The target is the protein NATD1 from Drosophilinae: MNYALGLGEERSYGTHIVIRHTRDRFYTDINEIRAELQYTIRDGVMTIRSTNVPKELGGHGIGKLLAKAALDYALLNGQFIVIKCRFVQYYIDKYEPQYAEYILK

We start from a minibinder of 63 residues: DEEIRRIAKEILEEFLEIIEELKEKAPENEEARKALKEIREISREFVKTLEEEYGLDPVDLLQ

Predicted structure:
């Protein structure tokens, strides 16, 4: 699954949604407006703490892209997942229940 | 280097595909569970190598 498959298929203004990450967040900046998902990693566990998509960036699936990026990174990095964020919990329950095996309570 | 980035991206995509396939089988298959554990360990070491030795970010490569 490639999160960047939207590249070149978005025509509204040629925008590509690029997800980047630092040690404590996944994010994208579009027209100087930031959407982000905050997390921590400790002892092999990624805790997803919050997802914030400003209203200006709503309706483009950015929250889903942030969640997918974080979940895939945790899987690739051999980590278990704790979800403290209602949006990501909803995303997993609705679209990606296969991640449930890696989620800790 | 574009060639290294391309190869690394392909390997990361393969890890995700294998992990996803094994996850689907793991509830009912002990061999799949063992393979999943092994693949995740190998993937973790690969990610560490990309980040620490090559300065490459898996999140960026997958886009």
């Amino acid at each position: 699954m490639n999160y960047a498959l939207g590249l070149g298929e978005e025509r509204s203004y040629g925008t590509h949604i690029v997800i980047r990450h630092t040690r404590d967040r996944f994010y994208t900046d579009i027209n100087e407006i930031r959407a982000e998902l905050q997390y921590t990693i400790r002892d092999g566990v990624m805790t997803i703490r919050s997802t914030n998509v400003p209203k200006e960036l709503g309706g483009h699936g950015i929250g889903k892209l942030l969640a997918k990026a974080a979940l895939d990174y945790a899987l690739l990095n051999g980590q278990f997942i704790v979800i403290k964020c209602r949006f990501v919990q909803y995303y997993i329950d609705k679209y990606e229940p296969q991640y449930a095996e890696y989620i800790l309570k | 280097d574009e060639e290294i980035r391309r190869i690394a991206k392909e390997i990361l995509e393969e890890f995700l595909e294998i992990i996803e396939e094994l996850k689907e089988k793991a509830p009912e298959n002990e061999e799949a569970r063992k393979a999943l554990k092994e693949i995740r360990e190998i993937s973790r070491e690969f990610v560490k190598t990309l980040e620490e030795e090559y300065g490459l970010d898996p999140v960026d490569l997958l886009q």

The site centres on a target helix carrying Asp72, Tyr73, Leu75 and Leu76, with Gln98 and Tyr102 to one side and the stretch from Val18 to His21 to the other. The binder's first two helices cover Leu75 and Leu76 and extend toward Tyr102, while its third helix and tail lie along the Val18 stretch. Every structure and outcome here is computed, and none has been measured in a laboratory. Each variant is made from the best design so far, which we call the baseline.

We begin at the binder's tail, with glutamine 63 to lysine. The modelled interface deteriorates sharply. Gln63 rests against the target's Val18 and Ile19 and hydrogen bonds to the Ile19 backbone. With lysine, the binder has no reliable placement, which suggests that a long, charged side chain is a poor substitute for the neutral amide.

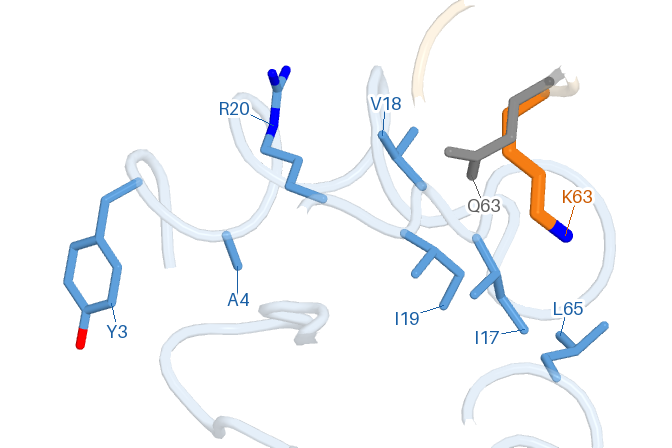
Glutamine 63 to lysine, with the old side chain in gray, the new in orange, and target residues including Val18 and Ile19 in blue. Only one of the repeated predictions is pictured each time, with dashes for its possible hydrogen bonds; some don't hold up in repeat predictions, and the text doesn't count them.

In the binder's second helix, we take serine 43 to glycine. The calculation strongly disfavors it. Ser43 hydrogen bonds to the backbone of the target's Leu76. Glycine has no hydroxyl and also tends to loosen helices. Either could matter, but the variant's position is too uncertain to tell us.

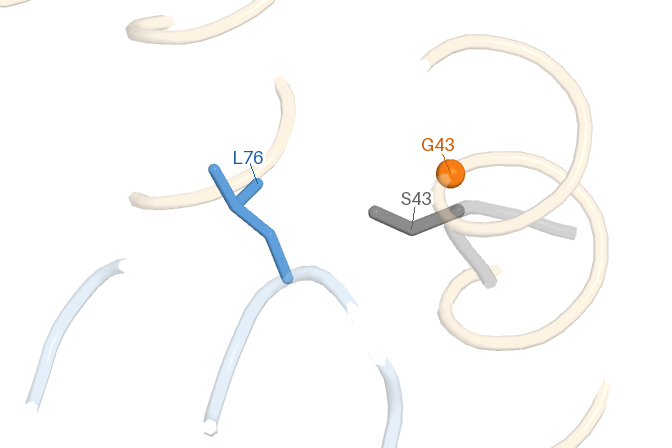
Serine 43 to glycine, beside the target's Leu76.

Next is aspartate 57 to asparagine, in a binder loop. It scores below the baseline. Asp57 hydrogen bonds to the target's His21, whereas asparagine only grazes that ring, and the binder's Val59 loses contact with the target's Tyr73. Since the two side chains are nearly the same shape, the carboxylate seems to be the better partner for this histidine.

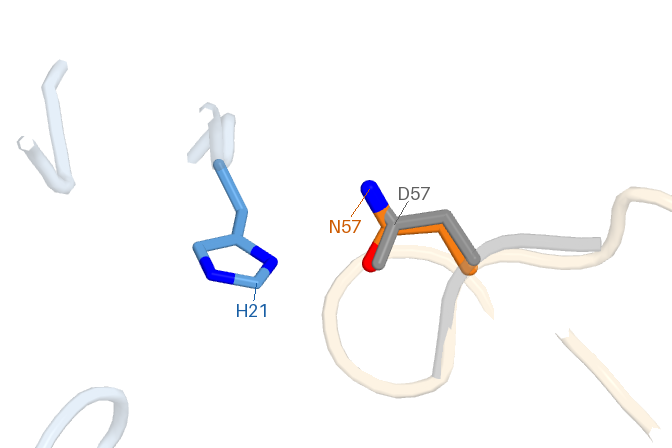
Aspartate 57 to asparagine, with the target's His21.

Now we change serine 43 to methionine. This is predicted to destabilize the complex severely. The hydroxyl that bonds to the target's Leu76 backbone gives way to a long nonpolar chain, and no dependable arrangement emerges. Taken with glycine, this suggests that the position needs both small size and a hydrogen bonding group.

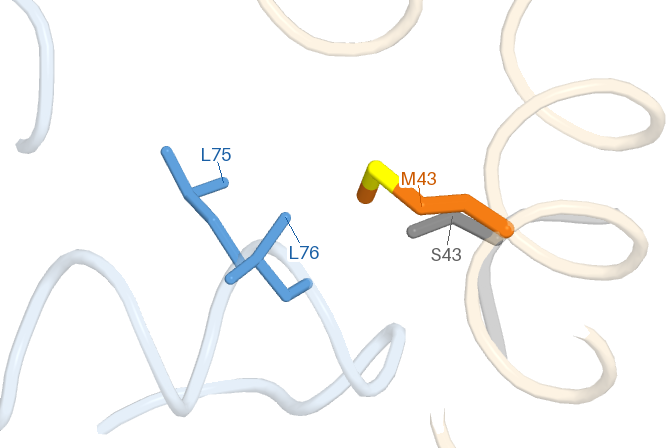
Serine 43 to methionine, near the target's Leu75 and Leu76.

Back at the tail, we take glutamine 63 to asparagine. The modelled interface improves, and this variant becomes the baseline. Asn63 keeps the contacts with the target's Val18 and Ile19, including the backbone hydrogen bond. Elsewhere, the binder's Arg40 gains a hydrogen bond to the target's Leu75 backbone. A shorter amide may do the same job with less flexibility, though the local contacts alone do not explain the gain.

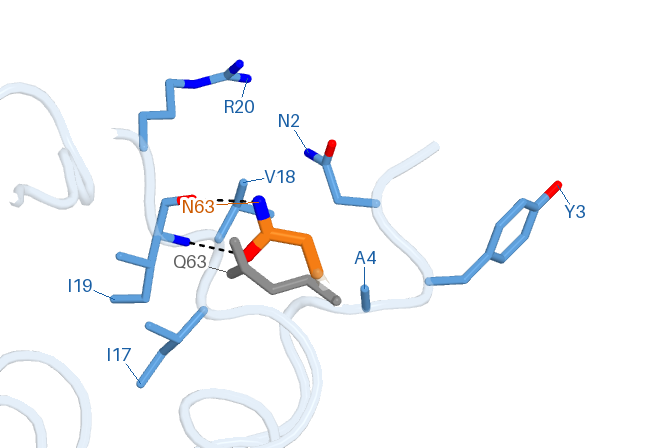
Glutamine 63 to asparagine, alongside the target's Ile17 through Arg20.

With Asn63 in place, we change glutamate 51 to tryptophan in the second helix. The calculation disfavors this. Glu51 hydrogen bonds to the target's Tyr73, while tryptophan only brushes Tyr73 and His21. The binder's Asp57 gains packing against His21, but that apparently does not repay the lost polar contact.

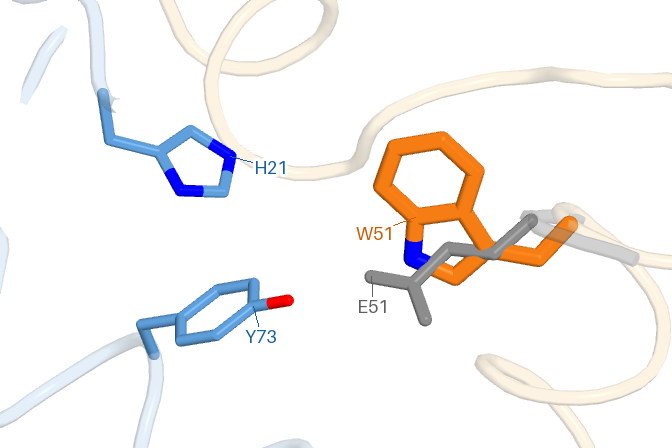
Glutamate 51 to tryptophan, with the target's His21 and Tyr73.

One variant combines isoleucine 19 to glutamine, leucine 36 to valine and serine 43 to arginine. It scores far below the baseline. Beforehand, the binder's Ile19, in the first helix, meets the target's Leu75, while its Leu36 and Ser43, in the second, meet Tyr102 and Leu76. Afterward, the binder cannot be placed with confidence. Losing Ser43 is a plausible cause, given the single mutations there, but the other changes may contribute.

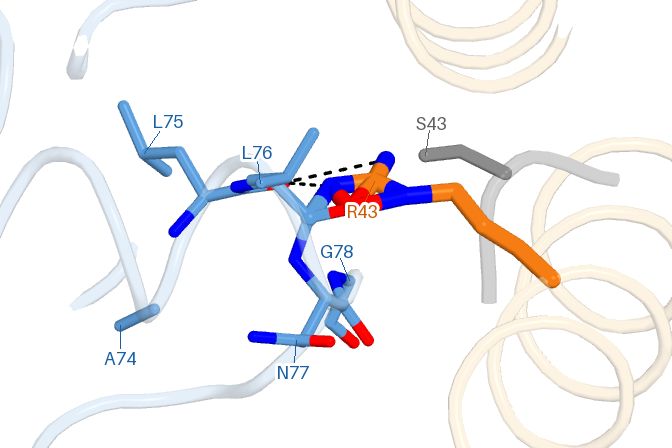
Serine 43 to arginine, against the target's Ala74 through Gly78.

Another brings together phenylalanine 15 to tryptophan, lysine 23 to arginine and valine 47 to histidine. The modelled interface deteriorates greatly. In the baseline's first helix, Phe15 skims the target's Leu76 and Lys23 lies against Leu75 and Gln98. Val47, in the second, presses on Leu76. Each replacement is larger, so crowding is possible, but we have no trustworthy structure in which to check.

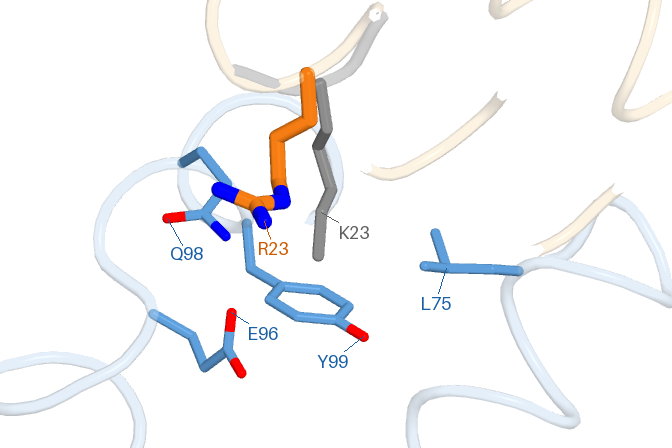
Lysine 23 to arginine, with the variant overlaid on the earlier pose near the target's Leu75, Gln98 and Tyr99.

Consider leucine 12 to isoleucine, arginine 40 to isoleucine and valine 47 to isoleucine. Together they are strongly disfavored by the calculation. Leu12, in the binder's first helix, shares the target's Leu76 with Val47. Arg40, in the second, hydrogen bonds to the target backbone at Leu75 and Gln79 and lies against Gly78 and Tyr102. An isoleucine side chain cannot make those bonds, although the unresolved docking leaves each mutation's share unknown.

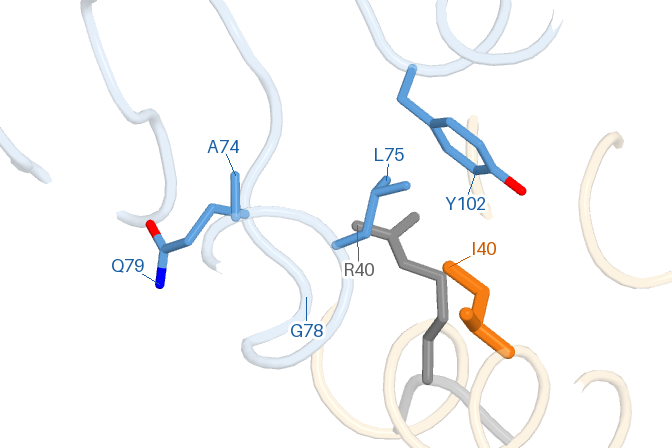
Arginine 40 to isoleucine, among the target's Leu75, Gly78, Gln79 and Tyr102.

Now we combine proline 27 to glutamine, arginine 40 to isoleucine and asparagine 63 to methionine. The prediction is a heavily destabilized complex. Pro27, in a binder loop, hardly reaches the target's Glu101, but Arg40 and Asn63 both bond to target backbone. Removing polar anchors at opposite ends of the site could explain why the model finds no convincing fit.

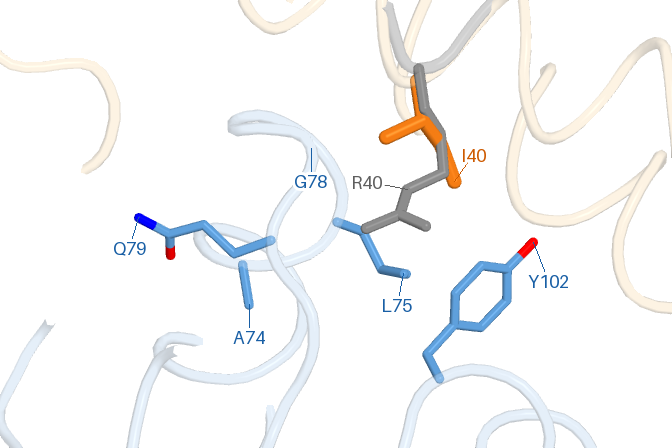
Arginine 40 to isoleucine, with the variant superposed on the earlier pose by the target's Leu75, Gln79 and Tyr102.

What about arginine 40 to isoleucine with proline 58 to glycine and asparagine 63 to leucine? This scores far below the baseline. The same polar anchors go, along with the proline ring in the third helix that rests on the target's Tyr73. The binder's position becomes uncertain. Since Ile40 comes with other changes each time, we cannot assign it a cost of its own.

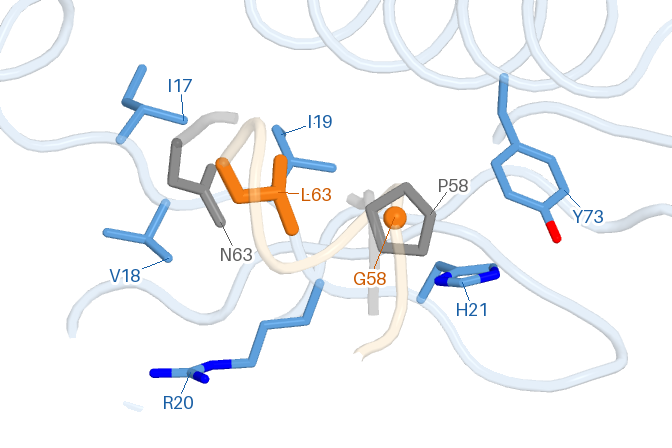
Asparagine 63 to leucine and proline 58 to glycine, overlaid on the earlier pose with the target's Val18, Ile19 and Tyr73.

We turn to leucine 36 to methionine, aspartate 60 to asparagine and asparagine 63 to glutamate. The calculation disfavors them by a wide margin. In the baseline, Leu36 contacts the target's Tyr102, and Asp60, in the third helix, just reaches its Arg20. The variant yields no reliable contacts. One possible reason is that a charged glutamate, unlike Asn63, cannot donate a side-chain hydrogen bond to the target's Ile19 backbone.

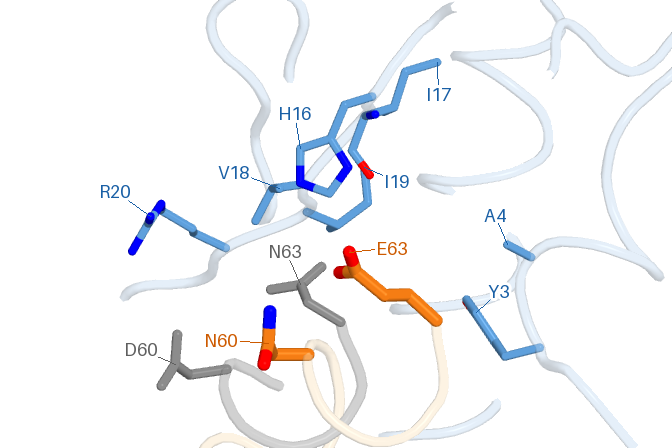
Asparagine 63 to glutamate and aspartate 60 to asparagine, near the target's Val18, Ile19 and Arg20.

Here is leucine 12 to valine on its own. The modelled interface deteriorates. Valine still touches the target's Leu76, but the binder shifts. Its Leu16 and Ile19 gain contacts with the target's Tyr3 and Leu76, while its Lys23 approaches the like-charged Lys68. Its Leu36 leaves Tyr102, and its Arg40 and Glu51 lose their hydrogen bonds to Leu75 and Tyr73. The shorter side chain may keep its contact at the price of misaligning the rest.

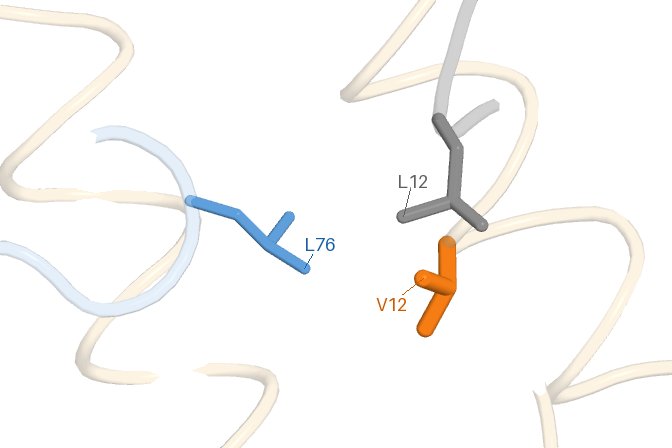
Leucine 12 to valine, beside the target's Leu76.

At the tail, we change asparagine 63 to valine. This is predicted to destabilize the complex greatly. Asn63 both packs against the target's Val18 and Ile19 and bonds to the backbone there, and with valine no clear binding mode remains. Although these neighbours are hydrophobic, their backbone appears to call for a polar partner.

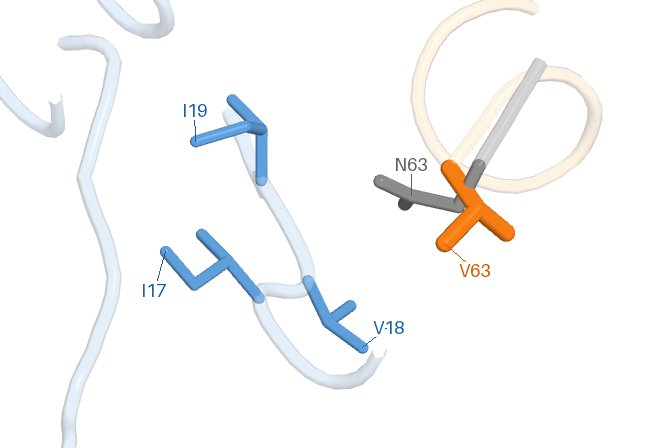
Asparagine 63 to valine, with the variant set onto the earlier pose by the target's Ile17, Val18 and Ile19.

Next come proline 27 to histidine, valine 59 to arginine and asparagine 63 to isoleucine. The variant scores far below the baseline. His27 makes no lasting contact. Val59, in the third helix, nestles among the target's Ile19, Arg20, His21, Phe26 and Tyr73; arginine keeps the ring contacts and bonds to Tyr39, but gives up Ile19 and Arg20. Ile63 touches the target's Ile19 and Phe26 without the backbone bond, and the target's His21 trades the binder's Asp57 for Asp60 as its hydrogen bond partner. The new contacts seem not to make up for the old.

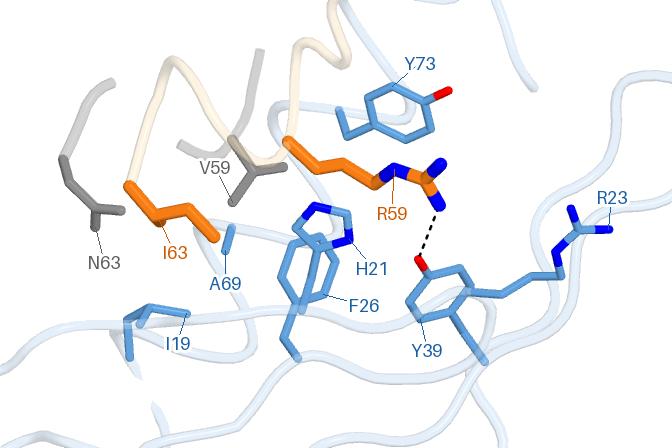
Valine 59 to arginine and asparagine 63 to isoleucine, with the target's Ile19, His21, Phe26, Tyr39 and Tyr73.

Now take leucine 12 to methionine, glutamate 20 to histidine and arginine 44 to tyrosine. The calculation disfavors the combination. Glu20, in the binder's first helix, forms a salt bridge with the target's Lys68 but sits near its acidic Asp72 and Glu96; histidine instead lies against Gln98 and Tyr99. Met12 and Tyr44 preserve their predecessors' contacts. Meanwhile, the binder's Arg40 loses its bond to the target's Leu75, and Ser43 its packing on Leu76. No single mutation stands out as the cause.

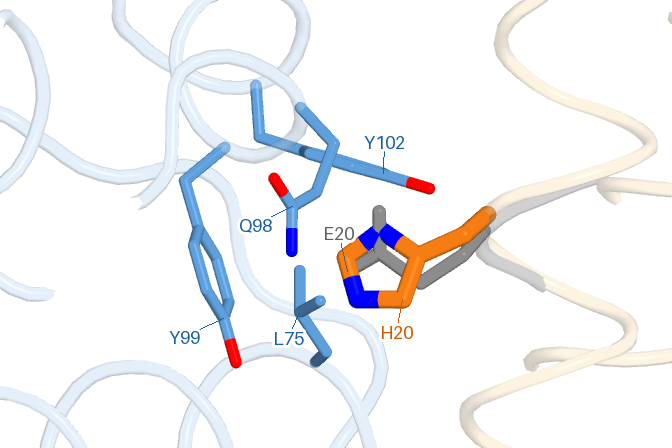
Glutamate 20 to histidine, with the old binder overlaid on the new pose near the target's Leu75, Gln98 and Tyr99.

In the second helix, we change arginine 44 to leucine. The modelled interface deteriorates sharply. Arg44 lies against the target's Asn77 and makes a backbone-to-backbone hydrogen bond with Leu76. Leucine could in principle keep that bond, as tyrosine does, so these contacts do not explain why the binder loses its defined position.

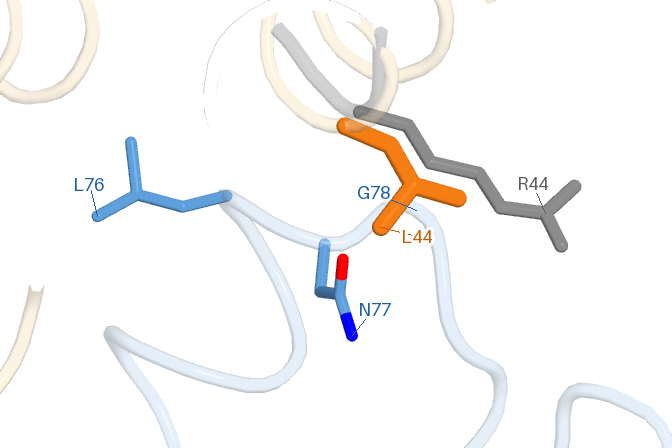
Arginine 44 to leucine, superposed on the earlier pose beside the target's Leu76, Asn77 and Gly78.

We combine isoleucine 19 to leucine, glutamate 20 to phenylalanine and aspartate 60 to glutamate. The variant scores far above the baseline, and all three mutations are kept. Leu19 stays on the target's Leu75 and adds a hydrogen bond from its backbone to Tyr102. Phe20 gives up the Lys68 salt bridge, removes a negative charge from acidic surroundings, and lies against the target's Leu75, Gln98 and Tyr99. Glu60, longer than aspartate, turns a glancing contact with the target's Arg20 into packing and a salt bridge.

Elsewhere, the binder's Lys23 gains contact with the target's Glu101, while its Leu36 leaves Tyr102, Arg40 loses the Leu75 bond, and Ser43 loses packing on Leu76. Added nonpolar burial and better charge pairing plausibly outweigh those losses, but we cannot divide the credit.

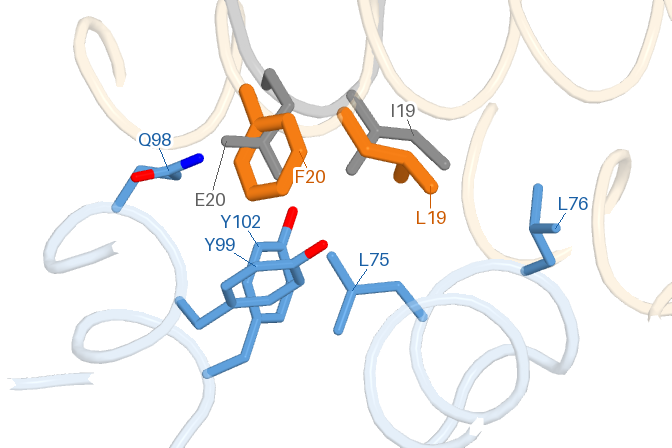
Glutamate 20 to phenylalanine and isoleucine 19 to leucine, with the old binder overlaid on the new pose by the target's Leu75, Gln98, Tyr99 and Tyr102.

That variant is the best design overall, scoring far above the start with a confidently predicted interface. It carries Leu19, Phe20, Glu60 and Asn63.

Its sequence is: DEEIRRIAKEILEEFLEILFELKEKAPENEEARKALKEIREISREFVKTLEEEYGLDPVELLN

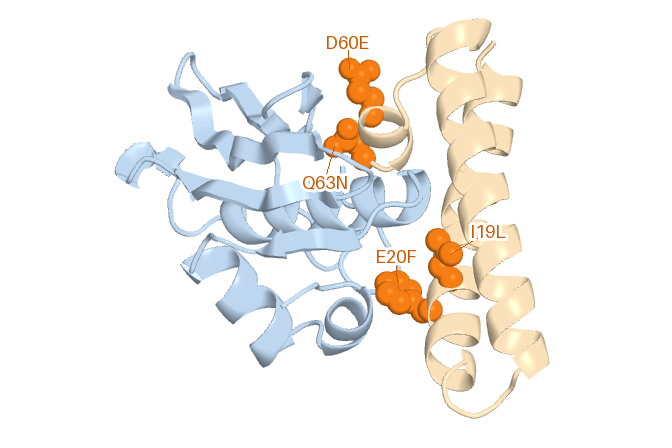
The whole final complex, with the target in pale blue, the binder in pale orange, and side chains that differ from the start as orange spheres.

So what does this target want from a binder? At the centre, the predictions favor a nonpolar cover for its Leu75 and Leu76, supplied by the binder's Leu12, Leu16, Leu19, Phe20 and Val47. Beside that, they favor hydrogen bonds to the backbone where the target helix ends, from the binder's Arg40, its small Ser43 and the backbone of its Arg44.

On the other flank, they favor carboxylates at binder positions 51 and 57, facing the target's Tyr73 and His21, with the compact Pro58 and Val59 packed nearby. Position 63 does best with a short neutral amide for the target's Ile19 backbone. Glu60 reaches the target's Arg20, though its predicted benefit is shown only together with Leu19 and Phe20.

The predictions argue against removing or enlarging the serine side chain at 43, shortening the leucine at 12, placing leucine at 44 or tryptophan at 51, neutralizing 57, and putting a charged or purely nonpolar residue at 63. They favor nonpolar bulk where it can lie against the target's leucines and aromatic rings, provided the polar groups that meet its backbone stay in place.